User: How does this antibody Fv sit on its target, a DUF559 domain-containing protein from Alphaproteobacteria?

Target: MPRQRPPDPPVTRARRLRQSASYPETRAWQTLRRLRAHGFPVRRQHPLAGYTVDFAIARARLVIEVDGPAHQGETQQMEDAARDRALEARGWQVLRVDTETACDADALWALVCERLGL

Starting design: VH: EVQLVESGGGLVKPGGSLRLSCAASGFTISDDAMNWVRQAPGKGLEWVGRIRPKNLGSPTDYAAPVKGRFTISRDDSKNTLYLQMNSLKSEDTAVYYCTTVTFSVSSGELTAYWGQGTLVTVSS VL: QSVLTQPPSVSGAPGQRVTISCTGSSSNTVDIDLVYWYQQLPGTAPKLIIYGSKHRASGVPDRFSASKSGPSASLAITGLQAEDEADYYCQSLDLSLGGNIVFGTGTKVTVL

In silico complex, binder last:
């Protein structure tokens, strides 16, 4: 029987996180990457203030977070509020979207364009 | 509860000036683009201008008919939007609305907020 | 400057379907993927009913729908009811140089 191959070499942590992004985050990325053409480069899985945020738009100091159904619990909402306050203390605003919005390209595009004043 | 309340409308002669206010409550107006939209009696909606979020440096944009005559500003400490209207013309007669579209955390959707409007009449 | 053209009026009997078109000019720079629809009842401020070309705002009945095809957007009202009698406006953004807001010319819906 052939020997099992060793696992692939590790990728950088940020690259690995981008490669393992959820389906809703991948759908949101397809919409949000359009912002580069309008002068707003977007970073995925970006380290910020001791957290890893789903998307960061540094020019606008804006974080976009895709929240799944698990974000509806009271404990998770308190943790999200604490994270948002920490980011806001550093001058960032947090925009949280649910998975339905993240997967709706036109809805997400409308939302982010309104937030950016485009 | 989000509210937008316009005030400062009234009768003014051509060439005159008027300052409209839009007091906001229930959200922070510096976080969103804020718009002025007008509607002449019996006519459609017409965008007047906007001020963009503070995080972008609060730039303003104006429709061509008002550029150079109207100025939009925001007082973040009072959570209030302003429209300074100079060199008023009869064609500026309209109900003036302040409005914004923002993300509603409770619904997870875009929500539009409009004030009740304030009437500006420019007449001799 | 960009123009969004709507029919001045449409009418239908209760229970019927009406549609409202929203079409940019031949030199149109508005983003058809950024269409909003507003309902304005007599004597009131406009109310958002559709955003993101097809997404109903909270509390809007599913008899309101919207679509896009080529340079045009369309609002449809099925099962027409008396309370649907209002003015309807499309709105989009011209994204060149930061984008001006552009409203459609408006459509009066009459319920016969």
């Amino acid at each position: 029987m052939p020997r099992q191959r060793p696992p692939d070499p590790p990728v950088t942590r940020a690259r690995r996180l981008r490669q393992s992004a959820s389906y809703p985050e991948t759908r949101a990325w397809q919409t949000l990457r359009r912002l580069r053409a309008h002068g707003f480069p977007v970073r995925r899985q970006h380290p910020l203030a001791g957290y890893t945020v789903d998307f960061a738009i540094a020019r606008a100091r804006l974080v976009i977070e895709v929240d799944g159904p698990a974000h509806q619990g009271e404990t998770q909402q308190m943790e999200d509020a604490a994270r948002d306050r920490a980011l806001e203390a550093r001058g960032w605003q947090v925009l949280r979207v649910d998975t339905e919005t993240a997967c709706d390209a036109d809805a997400l595009w409308a939302l982010v364009c309104e937030r950016l004043g485009l | 509860e989000v509210q937008l309340v316009e005030s400062g409308g009234g009768l003014v002669k051509p060439g005159g000036s008027l300052r409209l206010s839009c007091a906001a409550s229930g959200f922070t107006i510096s976080d969103d683009a804020m718009n002025w939209v007008r509607q002449a009696p019996g006519k459609g909606l017409e965008w007047v201008g906007r001020i963009r979020p503070k995080n972008l440096g609060s730039p303003t944009d104006y429709a061509a008919p008002v550029k150079g005559r109207f100025t939009i500003s925001r007082d973040d400490s009072k959570n209030t939007l302003y429209l300074q209207m100079n060199s008023l013309k009869s064609e500026d007669t309209a109900v003036y609305y302040c409005t914004t579209v923002t993300f509603s955390v409770s619904s997870g959707e875009l929500t539009a907020y409009w004030g009740q409007g304030t009437l500006v009449t420019v007449s001799s | 400057q960009s123009v969004l053209t709507q029919p001045p009026s449409v009418s239908g009997a209760p229970g019927q379907r009406v549609t409202i078109s929203c079409t940019g000019s031949s030199s149109n720079t508005v983003d058809i993927d950024l269409v909003y629809w507003y309902q304005q009842l007599p004597g009131t401020a406009p109310k958002l009913i559709i955003y993101g070309s097809k997404h109903r705002a909270s509390g809007v009945p599913d008899r309101f729908s919207a679509s896009k095809s080529g340079p045009s957007a369309s609002l449809a009202i099925t099962g027409l009811q008396a309370e649907d009698e209002a003015d309807y406006y499309c709105q989009s953004l011209d994204l060149s140089l930061g984008g001006n807001i552009v409203f459609g010319t408006g459509t009066k819906v009459t319920v016969l």

Advisor: The structures, and every verdict on whether a swap helps, hurts or leaves binding alone, are computed rather than measured. Numbering is sequential along each chain.

Heavy-chain Phe103 and Leu110 cover a nonpolar target patch formed by Leu95, Ala110 and Leu111, while heavy-chain Leu56 rests against target Phe40, Ala60 and Leu116. Light-chain Leu34 lies against target Trp109. Salt bridges join heavy-chain Asp32 to target Arg115, and light-chain Lys54 and Lys68 to target Asp104 and Asp106, respectively.

User: Taking the best design so far as the parent sequence in each round, what do heavy-chain R50S and light-chain D33I and H55Y do?

Advisor: The predicted effect is strongly negative. Heavy-chain Arg50 hydrogen-bonds to the backbone of target Gly117, which serine may be too short to reach. Both light-chain positions only graze the target beforehand. The variant has no reliable pose, so its contacts are unknown.

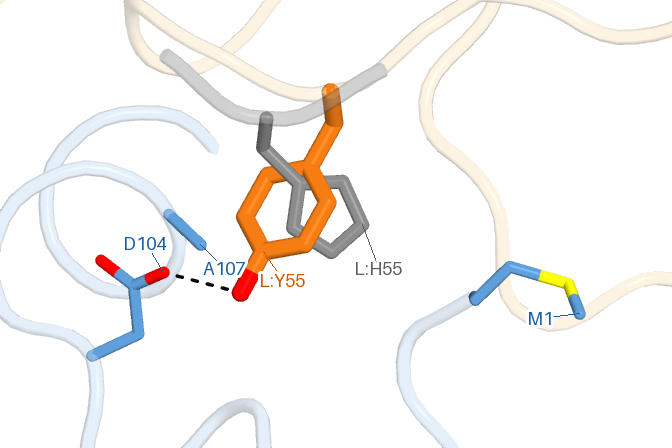
Light-chain H55Y near target Asp104 and Ala107, with the old side chain gray, the new one orange and target residues blue. Throughout, dashed lines are the polar contacts of just the one model drawn; the text counts only contacts that most of the models share.

User: What about heavy-chain R50Y and L110D?

Advisor: This scores far below the parent sequence, with no dependable placement. Aspartate puts a charge where leucine covers target Ala110 and Leu111, which is probably costly, though replacing heavy-chain Arg50 could also matter.

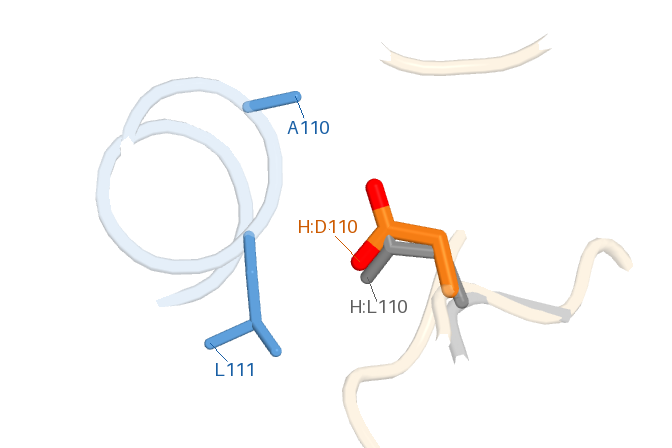
Heavy-chain L110D beside target Ala110 and Leu111.

User: And heavy-chain L110V with light-chain D33F and I101G?

Advisor: The predicted effect is sharply negative, and the pose is uncertain. Valine stays nonpolar but may fall short of target Ala110 and Leu111. Light-chain Ile101 has no consistent target contact, although glycine there might loosen its loop.

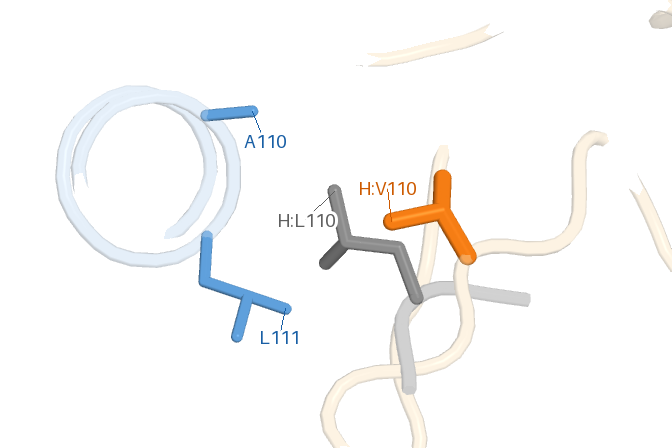
Heavy-chain L110V with target Ala110 and Leu111.

User: How do heavy-chain D31H, R52H and L56Y fare with light-chain G98M?

Advisor: They score far below the parent sequence. There, heavy-chain Asp31 hydrogen-bonds to target Gln93, and heavy-chain Arg52 leans on target Gly117. Tyrosine might crowd the leucine's site beside target Phe40, but without a trustworthy pose that is conjecture.

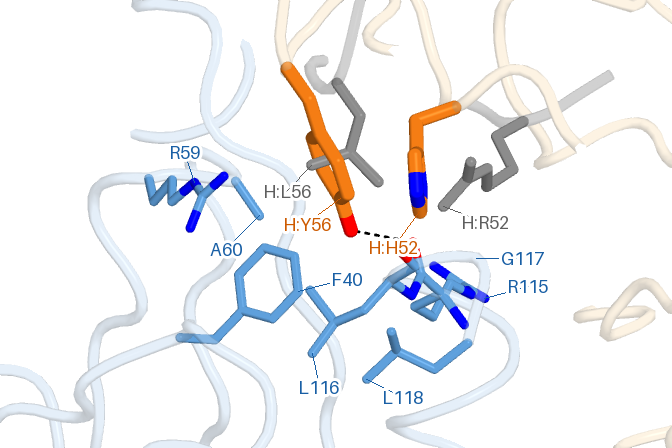
Heavy-chain L56Y and R52H near target Phe40, Ala60, Leu116 and Gly117.

User: Suppose the swaps are heavy-chain G108R and L110R, plus light-chain L34R and L95F?

Advisor: A large negative effect is predicted, with no clear docking arrangement. Two arginines replace leucines that cover target Trp109, Ala110 and Leu111, plausibly bringing too much charge onto a nonpolar surface. No single swap can be blamed.

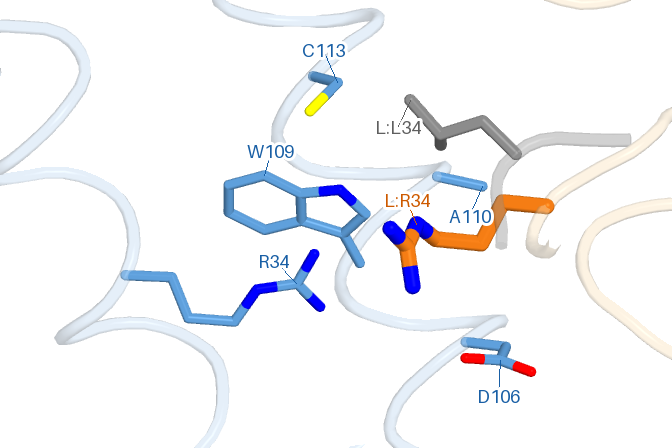
Light-chain L34R among target Arg34, Trp109, Ala110 and Cys113.

User: What happens with light-chain D33H, L95N and G98R?

Advisor: The variant scores far below the parent sequence, still the starting design, and cannot be placed reliably. Light-chain Leu95 contacts target His38 and Leu118, a fit that polar asparagine may lose. The other two positions originally just brush the target.

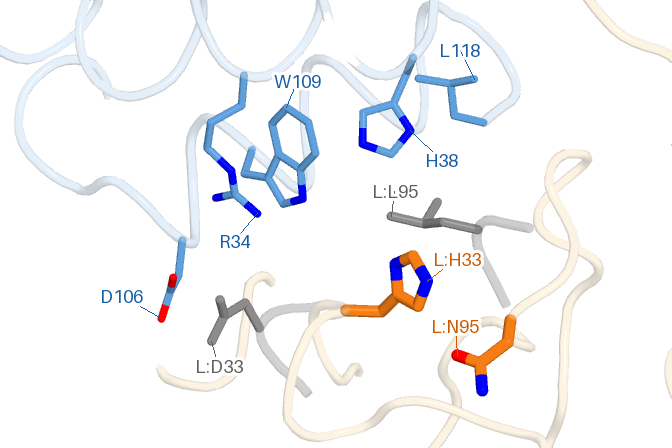
Light-chain D33H and L95N near target Arg34, His38 and Leu118.

User: How about heavy-chain T102R with light-chain S53K?

Advisor: The predicted effect is strongly positive, and both swaps enter the parent sequence. Light-chain Lys53 makes a backbone hydrogen bond with target Asp106, which serine only grazed. Heavy-chain Arg102 just reaches target Glu114, whereas threonine had no stable contact.

Elsewhere, heavy-chain Phe103 gains contact with target Ala107 and a backbone hydrogen bond with Glu114, and heavy-chain Ala33 meets target Gly117. Hydrogen bonds to target Gln93 are lost. The gain may reflect the interface resettling, and cannot be assigned to either swap.

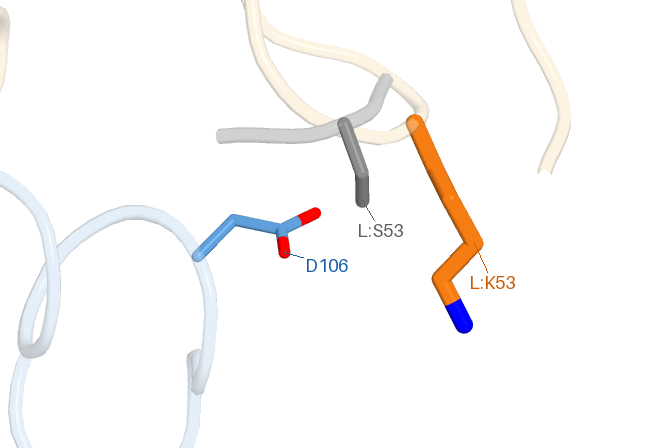
Light-chain S53K beside target Asp106.

User: What follows from heavy-chain R52W and R102Y with light-chain D33F?

Advisor: That scores far below the new parent sequence and yields no convincing pose. In the parent, light-chain Asp33 now forms a salt bridge with target Arg34, which phenylalanine cannot do. Tryptophan may also fit poorly against target Gly117.

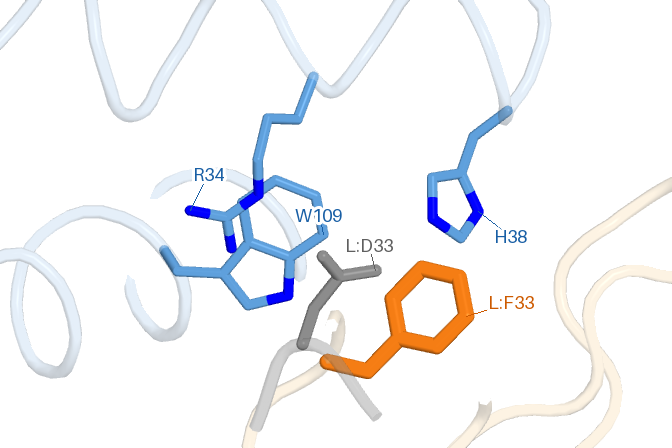
Light-chain D33F with target Arg34, His38 and Trp109.

User: And heavy-chain R52A with light-chain Y51L?

Advisor: The predicted effect is heavily negative. Both side chains shrink, possibly giving up the arginine's contact with target Gly117 and the framework tyrosine's with target Ala110. The new geometry is too uncertain to confirm this.

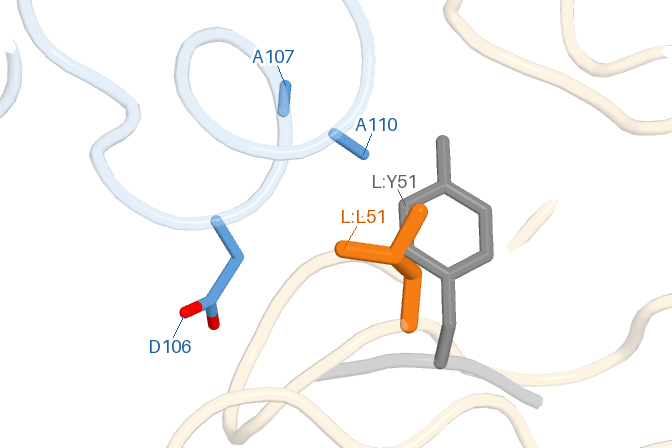
Light-chain Y51L near target Asp106, Ala107 and Ala110.

User: What does a round of heavy-chain R102M with light-chain H55L and G98D give?

Advisor: It scores far below the parent sequence. Light-chain His55 hydrogen-bonds to target Asp104, and leucine loses that bond. The other swapped positions remain marginal contacts. Some packing against target Asp106, Trp109 and Glu114 also disappears, and heavy-chain Arg52 approaches target Arg59, so repulsion may contribute.

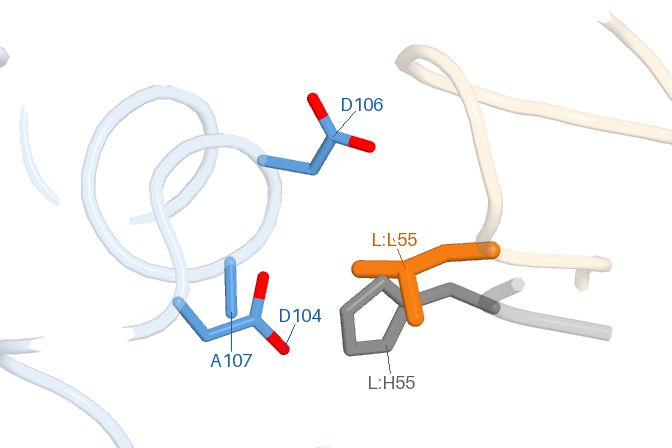
Light-chain H55L with target Asp104, Asp106 and Ala107.

User: What about heavy-chain F103S plus light-chain K54M and L93F?

Advisor: The prediction is strongly negative, with no settled pose. Serine probably cannot replace the ring spanning target Ala107, Ala110, Leu111 and Glu114, and methionine cannot keep the salt bridge to target Asp104. The light-chain phenylalanine also adds bulk where leucine meets target Leu118.

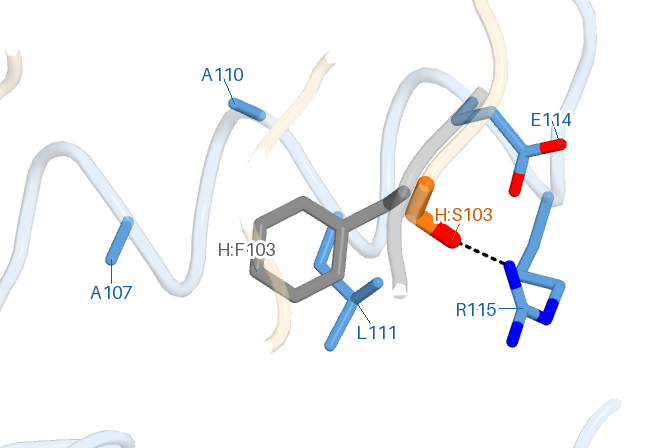
Heavy-chain F103S beside target Ala107, Ala110, Leu111 and Glu114.

User: How does heavy-chain G108R do alongside light-chain L34S and G99S?

Advisor: It scores above the parent sequence, and all three carry forward. Where glycine hardly reached the target, heavy-chain Arg108 forms salt bridges with target Asp98 and Glu100 and a hydrogen bond with Thr101. Light-chain Ser34 trades some of leucine's packing for hydrogen bonds to target Arg34 and Trp109. Light-chain Ser99, at a previously idle position, hydrogen-bonds to target His38.

These polar gains appear to outweigh losses such as the salt bridge from light-chain Asp33. G108R also featured in a losing combination, so its companions seem to matter.

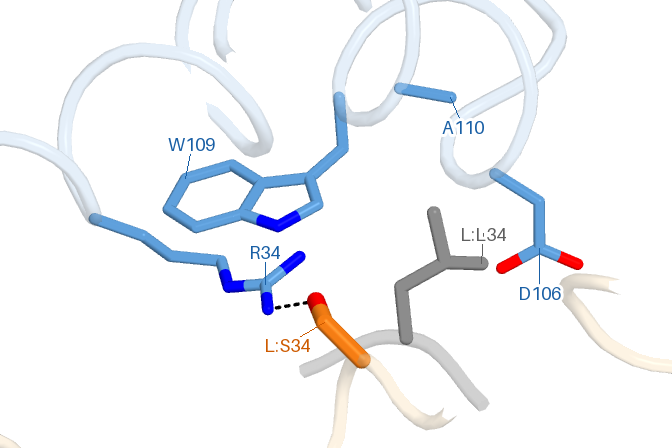
Light-chain L34S among target Arg34, Asp106, Trp109 and Ala110.

User: And heavy-chain D32H, N55R, R102I and F103Y?

Advisor: The predicted effect is positive, making this the parent sequence. Heavy-chain Asp32 sat near the similarly charged target Glu114, and histidine hydrogen-bonds to it instead, plausibly relieving repulsion. Heavy-chain Arg55 keeps the contact with target Gln93 that asparagine had regained, and adds hydrogen bonds to the target backbone at Ala60 and Arg61.

Heavy-chain Tyr103 retains most of the ring's packing, with its backbone hydrogen bond moving from target Glu114 to Arg115. Heavy-chain Ile102, like the arginine before it, only skims the target. The individual contributions cannot be separated.

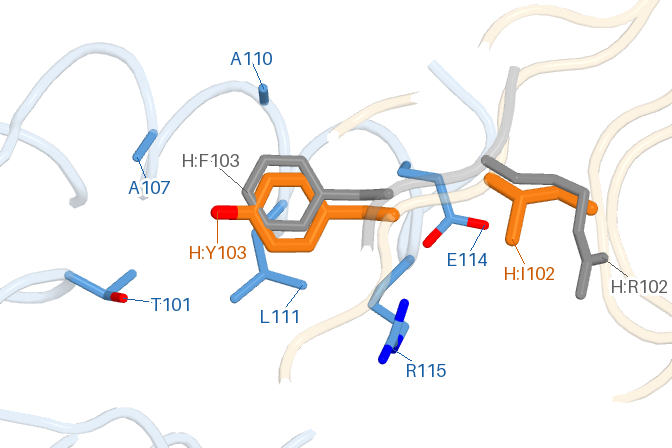
Heavy-chain F103Y and R102I near target Ala110, Leu111, Glu114 and Arg115.

User: What do heavy-chain L56A and light-chain G52K do?

Advisor: Together they score below the parent sequence and are not kept. Alanine loses leucine's contacts with target Ala60 and Leu116, and heavy-chain Arg55 exchanges its bonds to the target backbone at Ala60 and Arg61 for bonding at Arg115. Light-chain Lys52 settles against target Asp106, which glycine scarcely touched, but light-chain Lys53 loses its bond there. The losses apparently dominate.

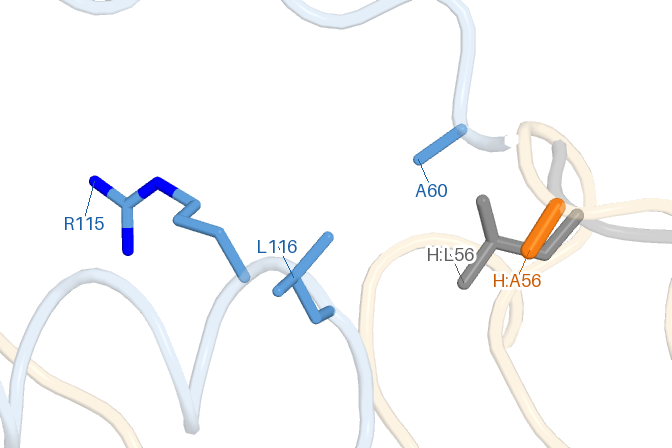
Heavy-chain L56A with target Ala60, Arg115 and Leu116.

User: Which design comes out best, and what does this target want?

Advisor: The best carries heavy-chain D32H, N55R, T102I, F103Y and G108R with light-chain L34S, S53K and G99S. It scores far above the start, with a confidently predicted interface.

Final design: VH: EVQLVESGGGLVKPGGSLRLSCAASGFTISDHAMNWVRQAPGKGLEWVGRIRPKRLGSPTDYAAPVKGRFTISRDDSKNTLYLQMNSLKSEDTAVYYCTTVIYSVSSRELTAYWGQGTLVTVSS VL: QSVLTQPPSVSGAPGQRVTISCTGSSSNTVDIDSVYWYQQLPGTAPKLIIYGKKHRASGVPDRFSASKSGPSASLAITGLQAEDEADYYCQSLDLSLGSNIVFGTGTKVTVL

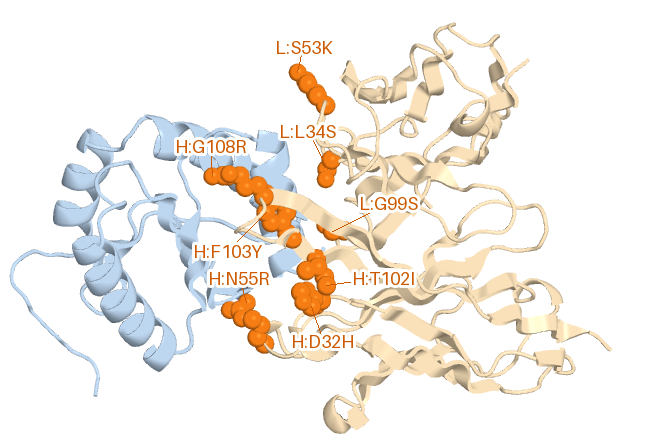
The whole final complex, with the target pale blue, the binder pale orange and side chains that differ from the start as orange spheres.

Because swaps come in groups, preferences at single positions are inferences. The predictions favor a nonpolar core: an aromatic ring at heavy-chain 103 over target Ala110 and Leu111, leucine nearby at heavy-chain 110, tyrosine at light-chain 51, and leucine at heavy-chain 56 against target Ala60 and Leu116. Light-chain Leu93 and Leu95 cover the area around target His38.

Around that core, they favor matched polar partners. Heavy-chain Arg108 faces target Asp98 and Glu100, heavy-chain His32 meets target Glu114, and heavy-chain Arg52 and Arg55 reach target Gly117 and the Ala60 backbone, respectively. Light-chain Ser34 and Ser99 hydrogen-bond to target Trp109 and His38, and light-chain Lys53 and His55 to target Asp106 and Asp104.

They disfavor combinations that shrink the core side chains, put a charge at heavy-chain 110, replace heavy-chain Arg50 or Arg52, or remove the polar partners of target Asp104.